# Editing an antibody against a Rhizobium acyl carrier protein

One serine defines an acyl carrier protein, since it normally bears the arm that holds a growing acyl chain. In this target, an acyl carrier protein from Rhizobium, that serine lay within the site covered by an antibody Fv, amid acidic and hydrophobic side chains. All structures and outcomes here were computed by a model, and none was measured in the laboratory.

Target sequence: MSDVAERVKKTIAGYLDIPTDDVSDRASFSDDLGLDSLAMMELVIAFEEEFSVEFDDRSVEATKTVADAIAAVSALCSPPE

Starting Fv: VH: QVQLVQSGAEVKKPGSSVKVSCKASGGSISDSSVSWVRQAPGQGLEWMGWILPKFDNTNYAQKFQGRVIITADESSNTAYMELNSLKSEDTAVYYCAKRRRPGPGPGGPGLGYAFDIWGQGTMVTVSS VL: DIVLTQTPLSLPVSLGDQASISCRSSQSLLRRGIYNYLHWYLQKPGQSPKLLIYKASNRASGVPDRFSGSGSGTDFTLKISRVEAEDLGVYFCSQSFSSDPITFGAGTKLELK

In silico complex, binder last:
Amino acid sequence: MSDVAERVKKTIAGYLDIPTDDVSDRASFSDDLGLDSLAMMELVIAFEEEFSVEFDDRSVEATKTVADAIAAVSALCSPPE
Amino acid sequence: QVQLVQSGAEVKKPGSSVKVSCKASGGSISDSSVSWVRQAPGQGLEWMGWILPKFDNTNYAQKFQGRVIITADESSNTAYMELNSLKSEDTAVYYCAKRRRPGPGPGGPGLGYAFDIWGQGTMVTVSS
Amino acid sequence: DIVLTQTPLSLPVSLGDQASISCRSSQSLLRRGIYNYLHWYLQKPGQSPKLLIYKASNRASGVPDRFSGSGSGTDFTLKISRVEAEDLGVYFCSQSFSSDPITFGAGTKLELK
């Protein structure tokens, strides 16, 4: 529903070459979507370009599911309050 | 469109080292991993390792562990593969190859992308 | 390591023939029940490999529709409906199910009778 969530899912879907509607928030990148560590790091680069943000090493390590990616990108796009 | 241009052919003696360069143009060396793949004369393709230059992360095939060093220099947009302790069986054409980085928004390359960008190859001949 | 076995290793043809090349994997390359991490390349004499088919059945940009890929899991096939002179060369399958190591089949040489 949110602009960030939709764009994150579109970026994942583009990387996977699948319909955006097939990207579940609960999906694990490794177990459900089949990304190995190299593919996951390349996907992070795609997020960084799409959103003009930079992930740090902890954010990359913590991003295990689609929902994690949405949360990580949302935090990086929002100013601190 | 990204293009990869490699350094020229080399003739080496056994026990020496070779360093092959792979320069990107039309895009960034850093936007996806760079793999090195070799092909001995009349033989198939053999993966040697990859680097993900943005994170300075490397992985080497077990066969080459300890002999291969893969590096990248973002300022010159160039990746390098150095192979040490050369033997005659290292005579091969050496390729750099990349997966196309997904573009902004939907429609980027799919998961587990093949190498769709290849350098022209560098012949390395190891002989006495 | 994932071993890819190609058959045949040499495929003599006449121009206009249909050609069929098999790639068999030592383990399944299938994820999520529908995504096969198997790719096909053509290497023409004196050239770098060129991507033809990715994820078993998707033609890469600029690849003619006479090339088609099929198969799933462990068994994959590349077909050329009408061989042209520009199709001659060595065909390799490759897997990206694992990037450690990335592996290739031994190749199938498509050559004139």

Residues are numbered sequentially along each chain, not by an antibody numbering scheme. Each variant was built on the best design so far and compared with it.

## Light-chain Tyr37 to Arg

Changing light-chain Tyr37 to Arg in CDR-L1 was predicted to be tolerated, with no clear gain. The tyrosine had no stable contact with the target, whereas arginine hydrogen-bonded to the backbone of target Gly34. Nearby, light-chain Arg32 left target Leu33 for Ser30 and Asp31. The new bonds did not add up to an advantage, and Tyr37 stayed.

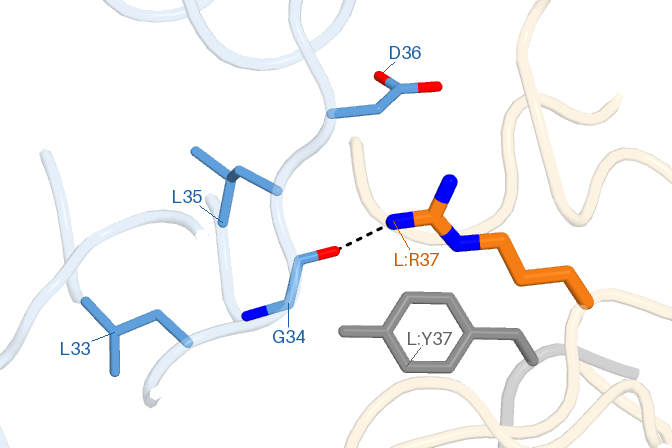
Light-chain Tyr37 to Arg near target Leu33, Gly34, Leu35 and Asp36, with the old side chain gray, the new one orange and the target blue. Throughout, dashed lines are the polar contacts of just the one model drawn; only those that persist from model to model count as bonds in the text.

## Heavy-chain Lys54 to Arg

Heavy-chain Lys54 to Arg, in CDR-H2, ranked higher and was carried forward. Lysine had rested against target Ile45 and formed a salt bridge with Glu48. Arginine kept both contacts and added a hydrogen bond to the backbone of target Phe55. Its broad guanidinium group probably helped by serving two partners at once.

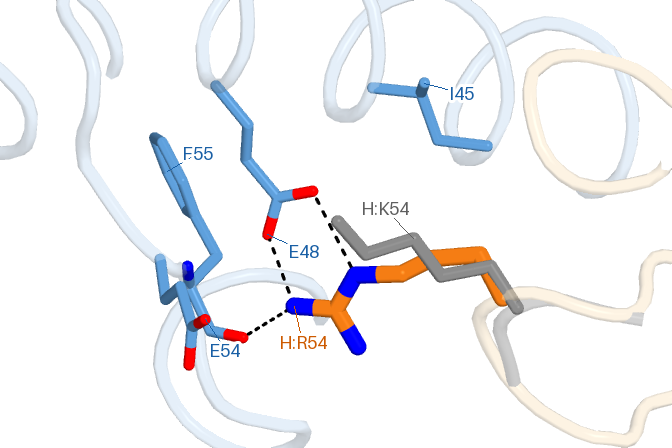
Heavy-chain Lys54 to Arg with target Ile45, Glu48, Glu54 and Phe55.

## Heavy-chain Asp31 to Arg and light-chain Tyr35 to His

Together, heavy-chain Asp31 to Arg and light-chain Tyr35 to His were predicted to be advantageous, and both were kept. In CDR-H1, aspartate had only grazed target Ile45 and Glu49. Arginine lay against Ile45 and formed a salt bridge with Glu48, bringing positive charge to an acidic patch. In CDR-L1, histidine traded the tyrosine's contact with target Ile18 for contact with Asp17 and hydrogen bonds to the backbone of Leu16 and Asp17. Either edit, or both, could account for the gain.

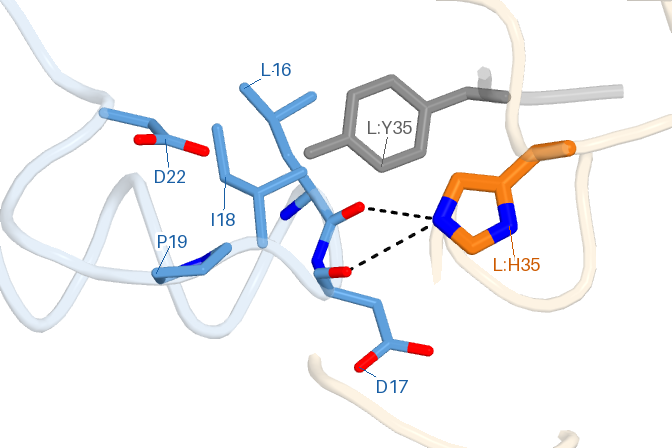
Light-chain Tyr35 to His with target Leu16, Asp17, Ile18, Pro19 and Asp22.

## Heavy-chain Pro102 to Tyr

Replacing heavy-chain Pro102 with Tyr in CDR-H3 left the ranking about level. Proline had touched target Tyr15 and Glu42, while tyrosine touched only Tyr15. Heavy-chain Tyr113 also lost its hydrogen bond to the backbone of target Ala39. The larger ring found no new partner and was not adopted.

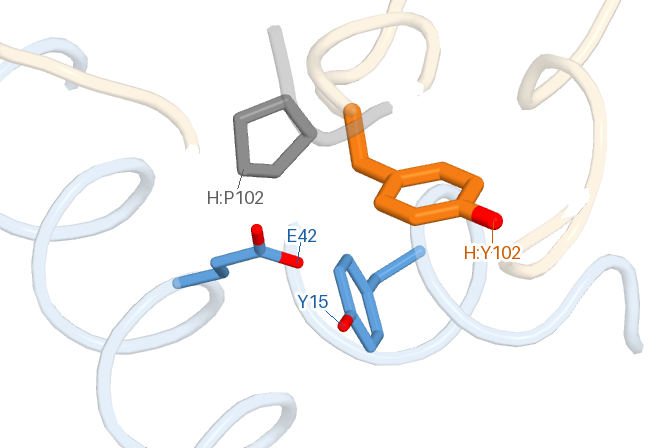
Heavy-chain Pro102 to Tyr with target Tyr15 and Glu42.

## Heavy-chain Trp50 to Phe and light-chain Ser99 to Tyr

The variant combining heavy-chain Trp50 to Phe with light-chain Ser99 to Tyr ranked lower and was dropped. In CDR-H2, tryptophan had covered target Leu38 and Met41, but the smaller phenylalanine reached only Leu38. In CDR-L3, tyrosine leaned on target Asp36 and Leu38 without the serine's hydrogen bonds to Asp36. Heavy-chain Ser33 lost touch with Leu38 as well. Reduced hydrophobic cover and lost polar bonds were both plausible causes.

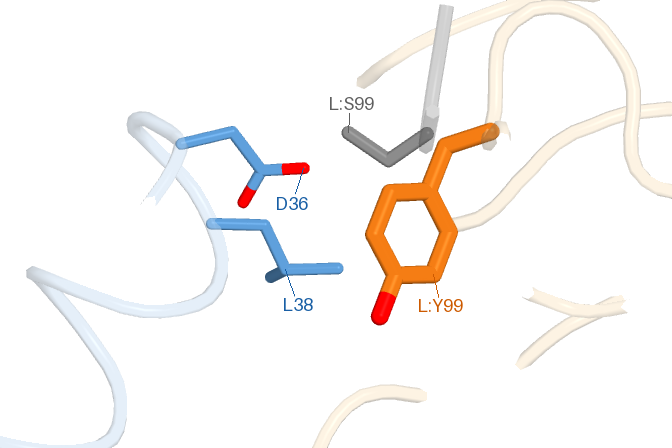
Light-chain Ser99 to Tyr with target Asp36 and Leu38.

## Heavy-chain Gly103 to Val and light-chain Lys55 to Asn

Heavy-chain Gly103 to Val with light-chain Lys55 to Asn was predicted to be harmless but no better, so neither was retained. Valine brushed target Gly14 from a CDR-H3 position that had made no lasting contact. In CDR-L2, asparagine gave up the lysine's salt bridge with target Asp17. Heavy-chain Leu111 gained contacts with target Leu16 and Leu35, while heavy-chain Tyr113 lost a hydrogen bond to Asp36. Gains and losses may have cancelled.

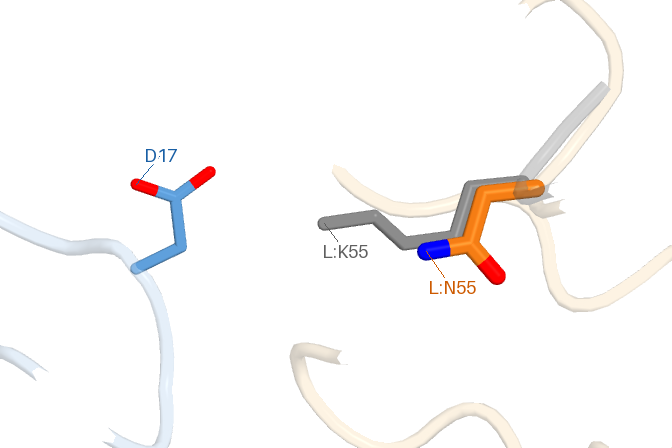
Light-chain Lys55 to Asn with target Asp17.

## Light-chain Ser99 to Leu

On its own, light-chain Ser99 to Leu was predicted to be harmful, and serine remained. Like the earlier tyrosine, leucine sat against target Asp36 and Leu38 but lost the hydrogen bonds to Asp36. Heavy-chain Tyr113 lost its bond to that aspartate too. This suggested that the position needs a small polar residue, because added bulk did not make up for leaving a carboxylate short of partners.

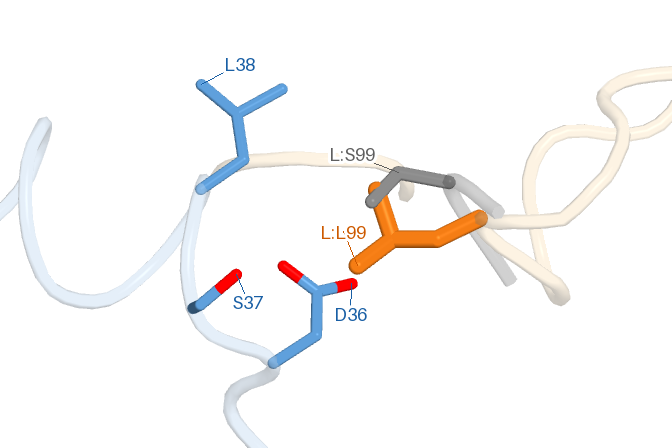
Light-chain Ser99 to Leu with target Asp36, Ser37 and Leu38.

## Heavy-chain Ser33 to Val

Heavy-chain Ser33 to Val, in CDR-H1, ranked about the same and was set aside. Serine had touched target Leu38 and made a backbone hydrogen bond to Glu42. Valine touched both residues without that bond, and heavy-chain Leu111 picked up target Ala39. Nonpolar contact may have compensated for the lost bond.

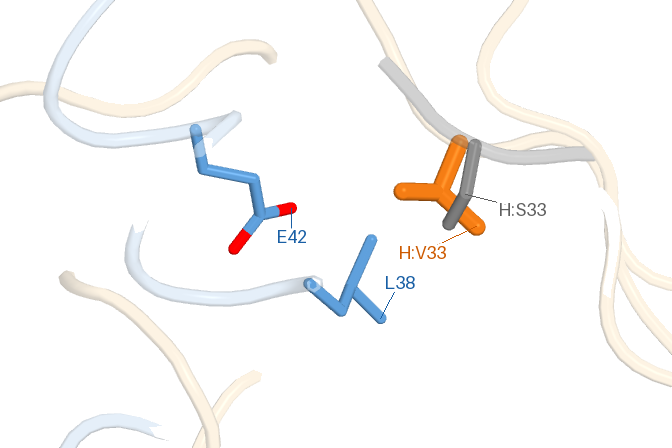
Heavy-chain Ser33 to Val with target Leu38 and Glu42.

## Heavy-chain Pro104 to Thr

Exchanging heavy-chain Pro104 for Thr was predicted to be neutral. Neither residue held a steady contact with the target from this point in CDR-H3, so the new hydroxyl apparently had nothing to engage. Proline was retained.

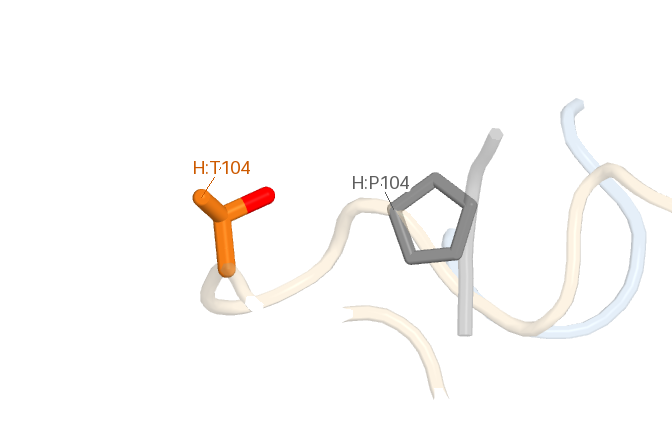
Heavy-chain Pro104 to Thr, with the old binder laid onto the new pose and no target residue close enough to draw.

## Heavy-chain Arg54 to Leu and light-chain His35 to Asn

Heavy-chain Arg54 to Leu with light-chain His35 to Asn was predicted to be severely damaging and was discarded. Leucine still met target Ile45 but could neither pair with Glu48 nor hydrogen-bond to the backbone of target Phe55. Asparagine preserved the histidine's bonds to the backbone of target Leu16 and Asp17, though it no longer nestled against Asp17.

Elsewhere, heavy-chain Phe55 lost target Val60 and heavy-chain Tyr113 lost its bond to Asp36, while CDR-L1 gained contacts with target Ile18 and Asp22. Removing the arginine seemed the likelier cause, but the pairing left that unproven.

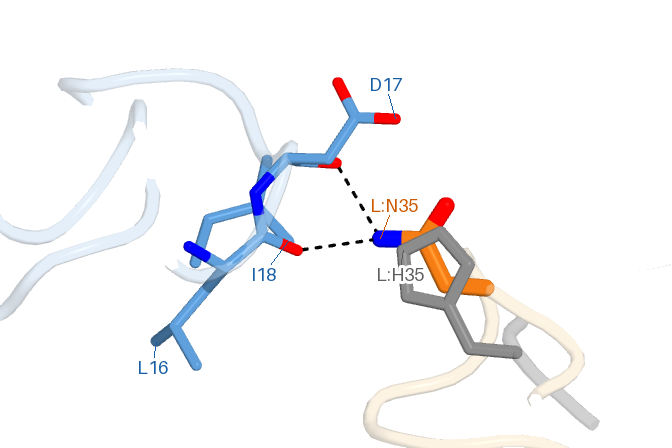
Light-chain His35 to Asn with target Leu16, Asp17 and Ile18.

## Heavy-chain Gly110 to Asn

Heavy-chain Gly110 to Asn, in CDR-H3, was predicted to be helpful and joined the best design so far. Glycine had only skimmed target Tyr15. Asparagine hydrogen-bonded to the backbone of Tyr15 and Leu16 and rested against Asp17. Light-chain His35 lost its own bond to Leu16, but heavy-chain Arg101 gained contacts with target Ile45 and Ala46, and heavy-chain Tyr113 with Asp36. A short amide probably suited the exposed backbone at this helix end.

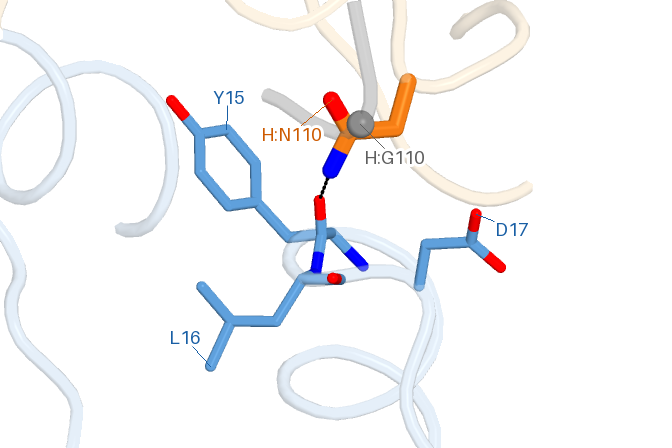
Heavy-chain Gly110 to Asn with target Tyr15, Leu16 and Asp17.

## Light-chain Gly33 to Asn

Light-chain Gly33 to Asn made little predicted difference and was not kept. Neither residue engaged the target consistently from this CDR-L1 position. The same substitution that had helped in CDR-H3 apparently lacked a partner here.

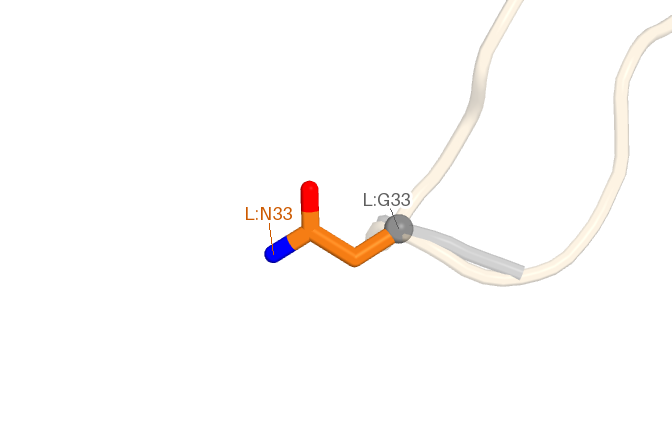
Light-chain Gly33 to Asn, with no target residue close enough to draw.

## Heavy-chain Ser33 to Val and Arg99 to Tyr

Pairing heavy-chain Ser33 to Val with heavy-chain Arg99 to Tyr was predicted to be tolerated, without improvement. Valine again touched target Leu38 and Glu42 without the backbone hydrogen bond. In CDR-H3, tyrosine replaced the arginine's salt bridge to Glu42 with a hydrogen bond and close contact. Other binder residues gained contacts around target Gly14, Tyr15 and Leu16 and lost some at Leu38, Ile45 and Glu49. Glu42 seemed able to accept a neutral donor, but neither edit was carried forward.

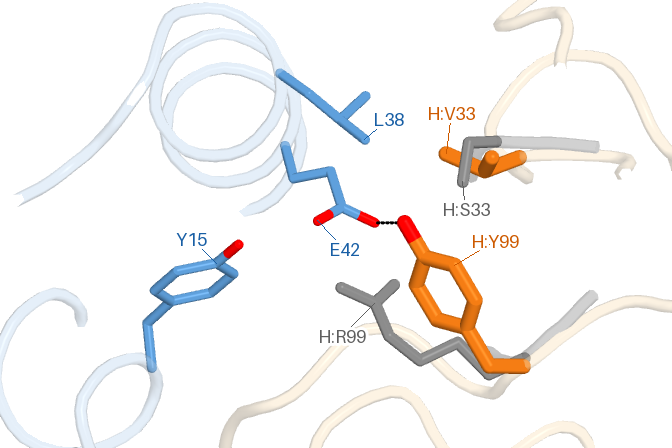
Heavy-chain Ser33 to Val and Arg99 to Tyr with target Tyr15, Leu38 and Glu42.

## Heavy-chain Asn57 to Ala

Trimming heavy-chain Asn57 to Ala in CDR-H2 was predicted to be harmless. Both residues touched target Met41, suggesting that the amide mattered little, although heavy-chain Ser33 lost its backbone bond to target Glu42. With nothing gained, asparagine stayed.

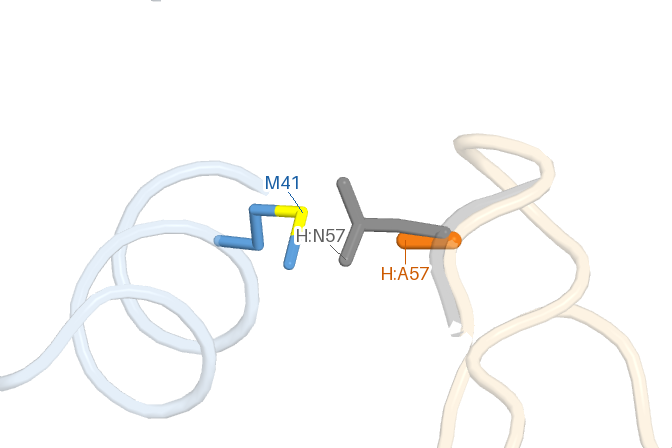
Heavy-chain Asn57 to Ala with target Met41.

## Heavy-chain Arg31 to Gln and Leu52 to Lys

With heavy-chain Arg31 to Gln and heavy-chain Leu52 to Lys, the variant ranked far lower and was rejected. It could not be placed reliably on the target, so its contacts were unknown. Arg31 had lain against target Ile45 and, by this stage, formed its salt bridge with Glu49. Leu52, in CDR-H2, had fitted among target Leu38, Met41 and Ile45. Putting a charge into that hydrophobic patch, removing the salt bridge, or both may have been responsible.

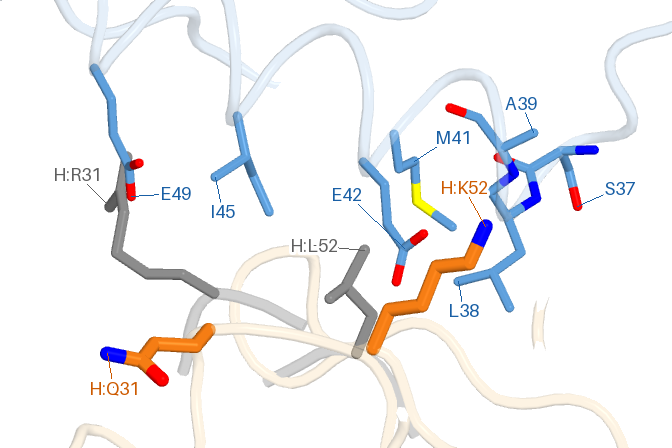
Heavy-chain Leu52 to Lys and Arg31 to Gln, laid onto the earlier design's pose, with target Ser37, Leu38, Ala39, Met41, Glu42, Ile45 and Glu49.

## The resulting design

The best design overall carried heavy-chain Asp31 to Arg, Lys54 to Arg and Gly110 to Asn, plus light-chain Tyr35 to His. It ranked far higher than the start, and its interface was predicted with confidence.

Final Fv: VH: QVQLVQSGAEVKKPGSSVKVSCKASGGSISRSSVSWVRQAPGQGLEWMGWILPRFDNTNYAQKFQGRVIITADESSNTAYMELNSLKSEDTAVYYCAKRRRPGPGPGGPNLGYAFDIWGQGTMVTVSS VL: DIVLTQTPLSLPVSLGDQASISCRSSQSLLRRGIHNYLHWYLQKPGQSPKLLIYKASNRASGVPDRFSGSGSGTDFTLKISRVEAEDLGVYFCSQSFSSDPITFGAGTKLELK

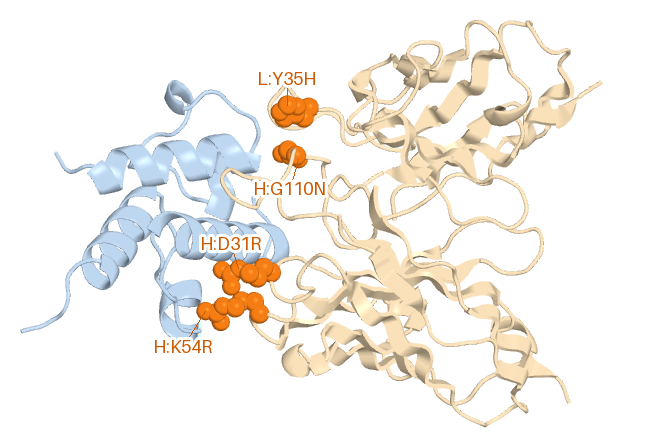
The whole final complex, with the target pale blue, the binder pale orange and the side chains that differ from the start as orange spheres.

## What this target wants from a binder

The predictions favored hydrophobic cover for target Leu38, Met41 and Ile45, supplied by heavy-chain Trp50, Leu52 and Phe55. Beside that patch, they favored arginines facing the glutamates: heavy-chain Arg54 at Glu48, and heavy-chain Arg31 and Arg101 at Glu49. Target Glu42 paired with heavy-chain Arg99, though a tyrosine donor was also tolerated.

The remaining anchors were polar. The target backbone from Tyr15 to Asp17 suited compact hydrogen-bonding side chains, heavy-chain Asn110 and light-chain His35. Target Asp36 took hydrogen bonds from light-chain Ser99 and heavy-chain Tyr113.

The predictions argued against bulky residues at light-chain position 99. Less certainly, since those edits came in pairs, they argued against shrinking heavy-chain Trp50, charging heavy-chain position 52, or removing the arginines at heavy-chain positions 31 and 54. Edits at positions with no target partner in reach brought no predicted gain.